We start with a 118-residue nanobody that has no settled way of sitting on its target, a Myb-like domain-containing protein from Emiliania huxleyi. Every structure and binding change here is computed, and none has been checked by measurement.

The target reads: MSWSAEEDEVIVTAVRELGPRWCAVAARLPSRTDQAIRNRWNRLQQRARVQARQAHNMQAMMHSAAGLVGGIGQPGLHT

The starting nanobody reads: QVQLQESGGGLVQAGGSLRLSCAGSGRIDDIGDIAWFRQAPGKEREFVSSIDPGNGFEVYRDSVKGRFTIARDNAANAVYLQMNSLKPEDTAVYYCAAFPGDSSPEYWGQGTQVTVSS

Predicted starting complex, target first:
């Protein structure tokens, strides 16, 4: 069963309000189980982490366009 | 059956800092998400921050983001909440909690009082 953008937004908003109280989060998505919601949350966070790393790497590559070579730090994603 | 114990609470002036600790009687790195909640007098318990056991992702309530930092120390078997730039509205009992998921019950500590004077 695929996840909609609306469902994803409900999950993210609910977790920021309620924390990892998956049964309480599931009350906002009655067609989904708390386990499915937790699994979807983890995938959303992993996707955001990958996207943040890719954006950072793109910015670092653009800053070395004149042939500069610098060390690349890998910042963690915080939300 | 893991028991959680908070420590580090106390009285502090506005603008000050405190660090709360959450220690477990057993391993806390595999009992689910670890979170901090707080409850002020006459208010409902509210989420403050959490840390994911696997990937280490941190979540913050908007009103504390930038002022509070959650961290895990697996060697110490503890989770910490560093609270900076404290405001009187941060006054509450702070609870450490763990959420294993599925049908497993949540674990809650006894709470530690944080009082921020103006």
């Amino acid at each position: 069963m695929s996840w909609s953008a609306e469902e994803d937004e409900v999950i993210v908003t609910a977790v920021r309000e309620l924390g990892p109280r998956w049964c309480a989060v599931a009350a906002r998505l009655p067609s989904r189980t708390d386990q499915a919601i937790r699994n979807r949350w983890n995938r959303l966070q992993q996707r955001a982490r990958v996207q943040a790393r890719q954006a950072h790497n793109m910015q670092a590559m653009m800053h070395s366009a004149a042939g500069l070579v610098g060390g690349i730090g890998q910042p963690g994603l915080h939300t | 059956q893991v028991q959680l114990q908070e420590s580090g609470g106390g009285l502090v002036q506005a603008g000050g800092s405190l660090r709360l600790s959450c220690a477990g009687s057993g391993r806390i790195d595999d009992i689910g998400d670890i979170a901090w909640f707080r409850q002020a007098p006459g208010k409902e318990r509210e989420f403050v921050s959490s840390i994911d056991p696997g990937n280490g992702f941190e979540v913050y309530r908007d009103s504390v983001k930038g002022r509070f930092t959650i961290a895990r120390d697996n060697a110490a078997n503890a989770v910490y909440l560093q609270m900076n730039s404290l405001k009187p509205e941060d006054t509450a009992v702070y609870y450490c909690a763990a959420f294993p998921g599925d049908s497993s019950p949540e674990y809650w500590g006894q709470g530690t009082q944080v009082t921020v004077s103006s």

Numbering runs sequentially along each chain, with no antibody scheme. Each trial alters the binder that is best so far, which we call the incumbent.

We begin with A35F/F57T/V59H/P100W, which is predicted to weaken the interaction relative to the starting design. These substitutions put aromatic rings into CDR1 and CDR3 and make CDR2 more polar. Neither version can be placed reliably on the target, so contacts offer no explanation, and we keep the original.

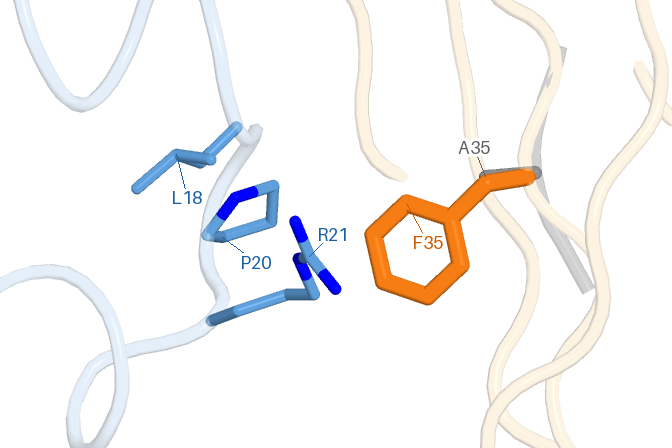
A35F is shown near target L18, P20 and R21, with the old binder laid onto the new pose, the old side chain gray, the new one orange and target residues blue. Throughout, dashed lines are the polar contacts of just the one model drawn; the text follows the consensus of the predictions, so the two can differ.

With D33Q/N55L/F99W/S104T, the binder is expected to bind more tightly, and a defined pose emerges. In CDR1, Q33 rests on target P20, while W99 in CDR3 lies against P20 and R21 of the same target loop. The backbone of L55, in CDR2, hydrogen-bonds to target R49, and binder T104 finds no lasting partner. A broad indole plausibly suits a proline ring and an arginine's long side chain, but we cannot separate the four effects. All four substitutions go forward.

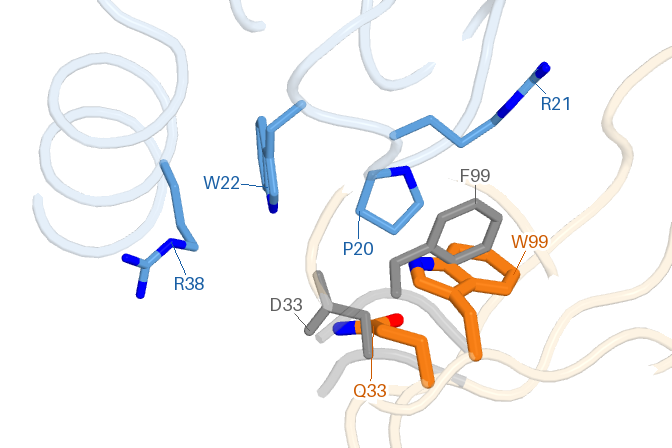
F99W and D33Q are shown with target P20, R21, W22 and R38.

In terms of predicted binding, L55Q/G101N makes the binder superior to the incumbent. Q55 keeps the backbone bond to target R49, and N101 in CDR3 grazes target R38, where glycine had no consistent contact. Amides may suit these polar surroundings, though the contacts change too little to tell us much. We keep both.

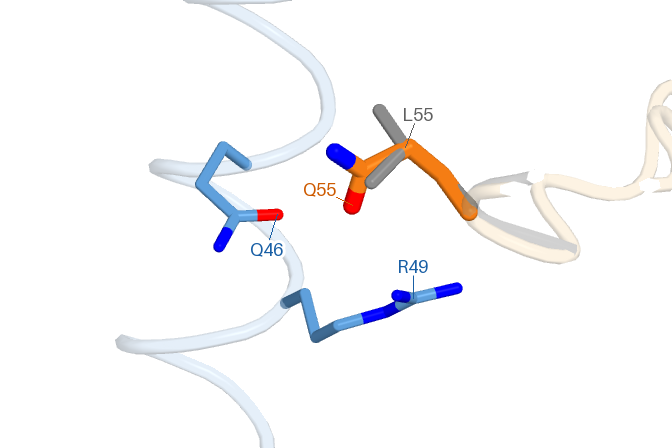
L55Q is shown beside target Q46 and R49.

The V59Y variant is predicted to bind far less avidly than the incumbent. V59, in CDR2, nestles against target V15 and W41, a hydrophobic patch formed by two helices. With tyrosine there, the defined pose disappears. This is a single substitution, so we can reasonably infer that the patch suits a compact aliphatic group better than a long ring with a hydroxyl. Valine stays.

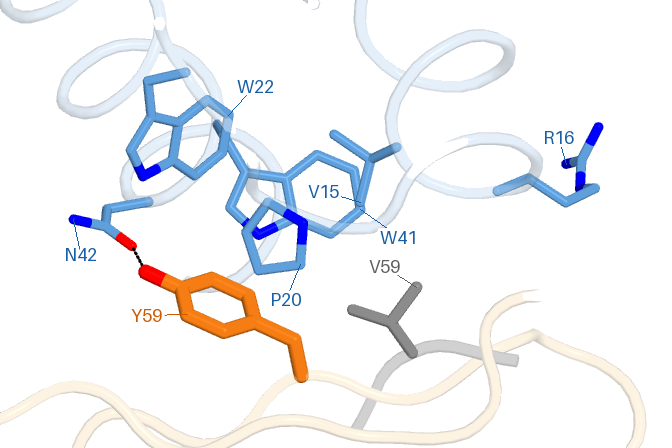
V59Y is shown among target residues including V15, R16 and W41.

Applied to the incumbent, E106D is computed to disfavor binding. This CDR3 side chain keeps its charge and loses one methylene. Neither form holds a contact with the target, so the interface does not explain the loss. We retain glutamate.

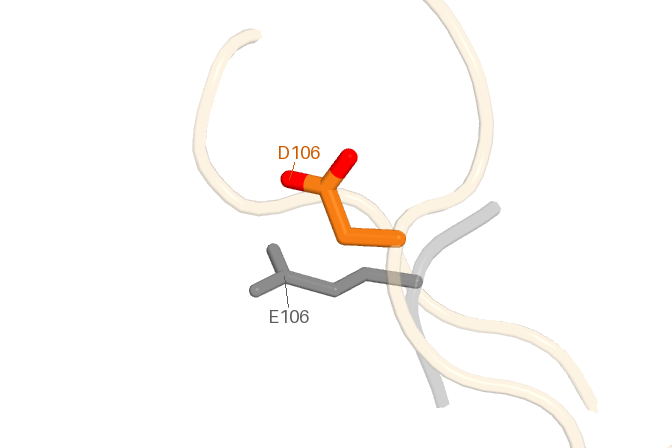
E106D is shown with no target residue near enough to draw.

Relative to the incumbent, P100G makes the modelled interaction stronger. Again, neither residue engages the target consistently. But position 100 lies between binder W99 and N101, and glycine's flexibility may let those neighbors settle better. In the resulting model, W99 hydrogen-bonds to the backbone of target P20, and the N101 backbone to target R38. P100G joins the incumbent.

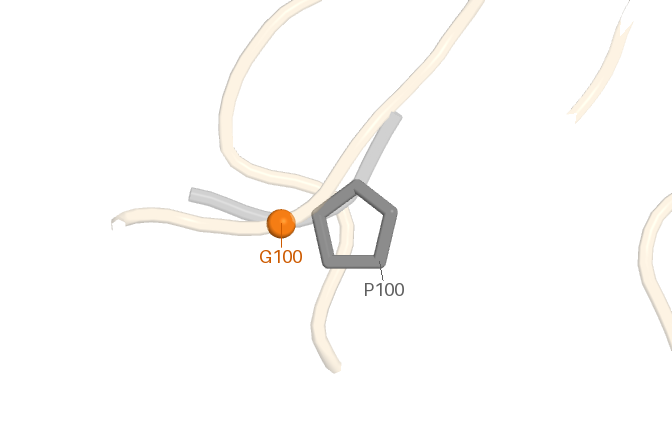
P100G is shown with no target residue within drawing range.

With F57Y/V59F, the binder is expected to bind much less tightly. F57, in CDR2, lies along a target helix, against W41, Q45, Q46 and R49, while binder V59 covers target V15 and W41. The variant has no reliable pose and is dropped. A ring at 59 is again a suspect, though the new hydroxyl at 57 may contribute.

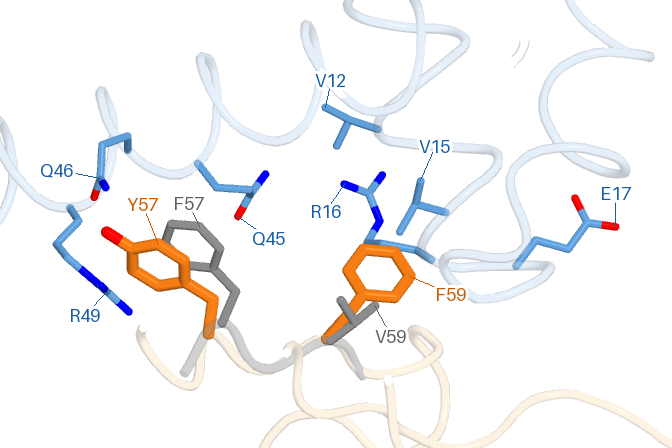
F57Y and V59F are laid onto the earlier pose, near target V15, R16, Q45, Q46 and R49.

As for predicted binding, D102N/S103L leaves the binder inferior to the incumbent. In CDR3, D102 only brushes target R38, and S103 brushes target R21 and W22. Afterward, L103 presses against target W22 and D34 and forms a backbone-to-backbone hydrogen bond with W22, while N102 loses touch. Perhaps removing a negative charge near an arginine costs more than the new contacts return. We keep neither substitution.

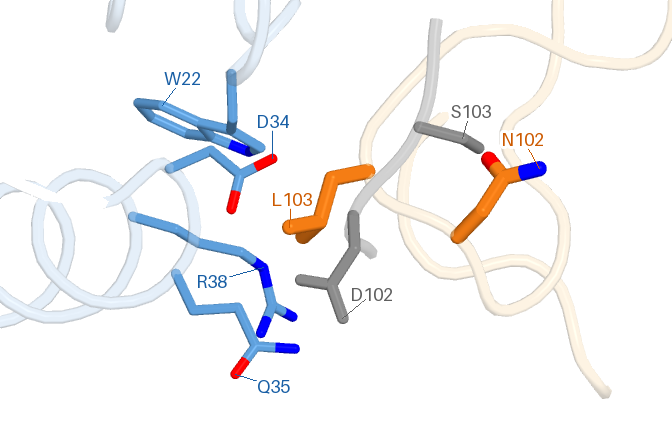
S103L and D102N are shown with target W22, D34, Q35 and R38.

The Q55I/F57G/V59Y/S103K variant is expected to bind far less avidly. Isoleucine cannot make the side-chain hydrogen bond that Q55 now offers target Q46, and glycine removes the ring from the target helix. Tyrosine returns at 59, and lysine brings positive charge near target R21. No clear pose survives. V59Y was very costly alone, so we learn little about the others, and the incumbent stands.

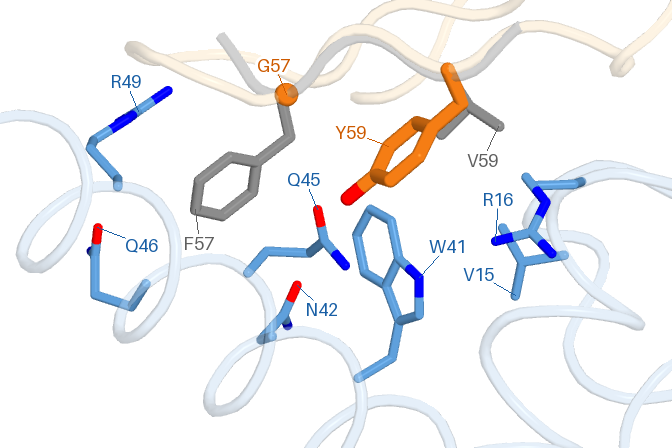
V59Y and F57G are laid onto the earlier pose, near target V15, W41, Q45, Q46 and R49.

Applied to the incumbent, Q33T/S50V/F57E/S103M is predicted to disfavor binding heavily. Binder Q33 and S50 both lean on target P20, where branched replacements may fit poorly. Glutamate puts a charge where F57 covered target W41, and methionine enlarges a residue that hardly reached the target. The variant cannot be placed with confidence, so these remain guesses, and we set it aside.

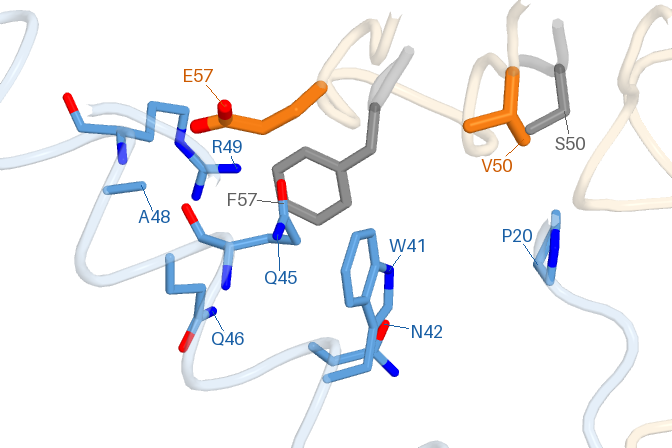
F57E and S50V are shown with target residues including P20, W41, Q45 and R49.

Relative to the incumbent, Q55F/N101V makes the predicted interaction neither appreciably stronger nor weaker. F55 gives up the hydrogen bond to target Q46 but keeps the backbone bond to target R49. V101 packs against target R38 in place of a backbone bond. Both positions seem tolerant, although a gain could be masking a loss. The incumbent stays.

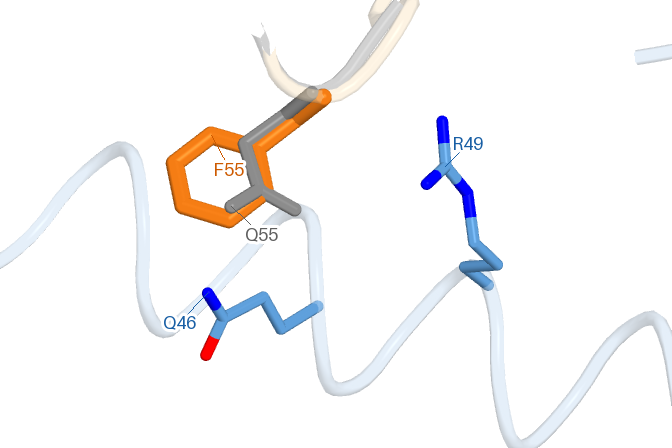
Q55F is shown beside target Q46 and R49.

With S50I/N101Y/T104L/P105W, the binder is expected to bind much less tightly. Every side chain grows, including S50 against target P20, N101 by target R38 and P105 against target R21. Only T104 had no regular partner. The pose is lost, possibly through crowding around the target loop, and nothing carries forward.

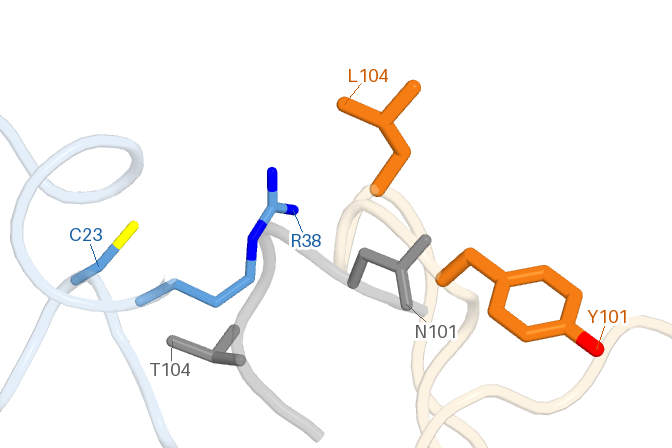
N101Y and T104L are laid onto the earlier pose, with target C23 and R38.

In terms of computed binding, G56A/W99F/N101L/D102S makes the binder far inferior to the incumbent. F99 still lies on target P20 and R21, but lacks the indole NH that bonded to the P20 backbone. S102 loses a glancing contact with target R38, and framework residues F47 and R61 lose their contacts with target E17. Meanwhile, L101 keeps the backbone bond to target R38, A56 gains one to target R49, and binder E106 forms a salt bridge with target R21. The binder may have shifted unfavorably despite those gains, and we discard the set.

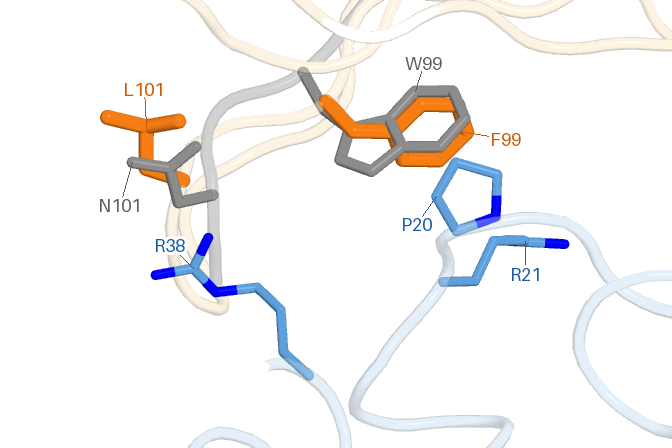
W99F and N101L are shown with target P20, R21 and R38.

The F57T/S103R variant is predicted to bind far less avidly. T57 touches target Q45 and hydrogen-bonds to target R49, but no longer covers the target's W41 or Q46, and binder Q55 loses its backbone bond. R103 gains a salt bridge with target D34 and a backbone-to-backbone bond with target W22. The new polar contacts apparently cannot replace the ring's broad coverage, so the incumbent remains.

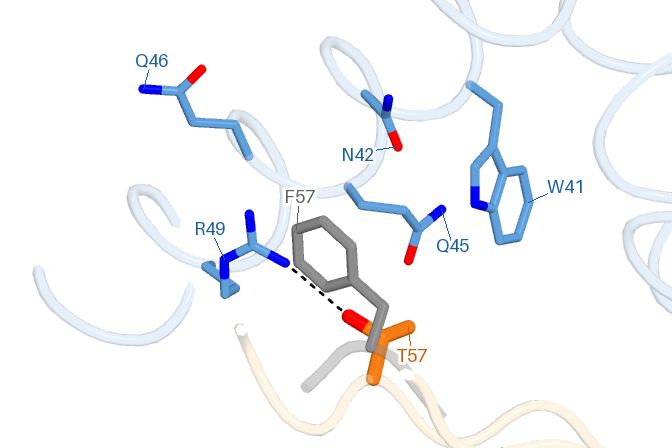
F57T is shown against target W41, N42, Q45, Q46 and R49.

Applied to the incumbent, W99Y/P105W is computed to disfavor binding sharply. Both original residues lie against target R21, and W99 also packs against and bonds to target P20. The variant finds no dependable pose. Tyrosine may misplace the hydrogen-bond donor, or tryptophan may be too large at 105. We adopt neither.

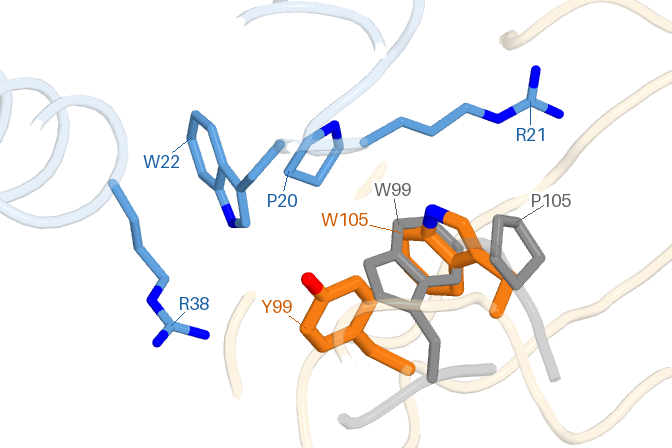
W99Y and P105W are shown with target P20, R21, W22 and R38.

With Q33N/Q55N/W99F/D102Y, the binder is expected to bind less tightly. N33 and F99 preserve the packing on the target loop, and N55 keeps its backbone bond to target R49. However, the hydrogen bonds to target Q46 and the P20 backbone vanish, as does the light touch of position 102 on target R38. Those losses may outweigh a new backbone bond between binder S103 and target W22. The incumbent holds.

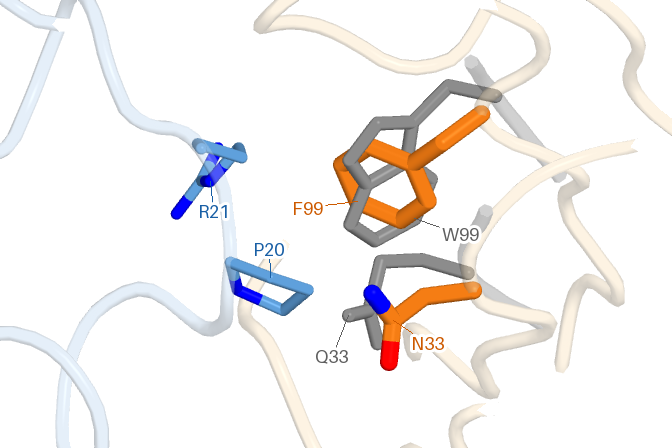
W99F and Q33N are shown with target P20 and R21.

For predicted binding, N101A puts the binder roughly on par with the incumbent. The backbone bond to target R38 fades to a marginal contact, which suggests that neither that bond nor the asparagine side chain contributes much. With nothing gained, N101 stays.

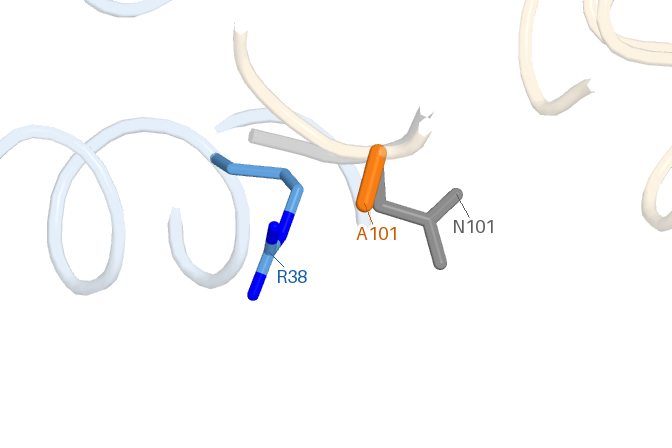
N101A is shown beside target R38.

The Q55N/W99N/N101K/T104S variant is expected to bind far less avidly. It shortens the side chain that reaches target Q46, strips the indole from target P20 and R21, and places a lysine near target R38. T104 had no stable contact to lose. No clear pose remains, and while the missing indole is a plausible cause, it is not isolated. We leave this variant behind.

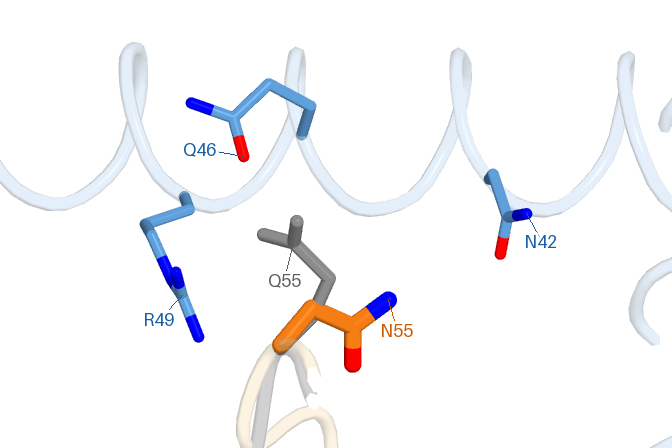
Q55N is shown with target N42, Q46 and R49.

Our best design is therefore the one reached with P100G, carrying D33Q/N55Q/F99W/P100G/G101N/S104T relative to the start. It is predicted to bind far better than the original, with moderate confidence in its modelled interface.

Its sequence reads: QVQLQESGGGLVQAGGSLRLSCAGSGRIDDIGQIAWFRQAPGKEREFVSSIDPGQGFEVYRDSVKGRFTIARDNAANAVYLQMNSLKPEDTAVYYCAAWGNDSTPEYWGQGTQVTVSS

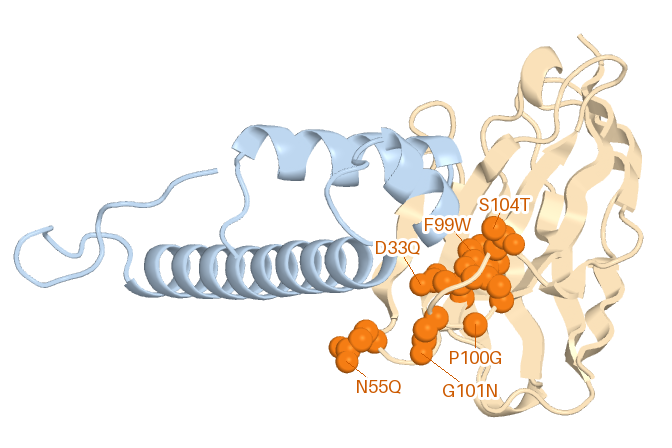
The whole final complex is shown with the target pale blue, the binder pale orange and side chains that differ from the start as orange spheres.

So what does this target want from a binder? On its helices, the predictions favor phenylalanine at binder position 57, spanning target W41 to R49, and a compact valine at 59 against target V15 and W41. At the target's P20 and R21 loop, they favor tryptophan at 99, which offers both a flat surface and a hydrogen-bond donor, supported by binder Q33, S50 and P105. The framework joins in, with F37 on target R21, F47 along target R16 to P20, R61 bonding to the backbone of target E17, and D62 pairing with target R16.

The predictions also prefer glycine at binder position 100 and glutamate at 106, although neither makes steady contact, and they allow some variety at 55 and 101. They argue most directly against a bulky ring at 59. Replacing binder F57, W99 or D102, or enlarging S50, S103 or P105, also fares poorly, though only ever tried alongside other substitutions. Overall, they favor preserving the packing on both the helices and the loop over trading it for extra contacts at the edge.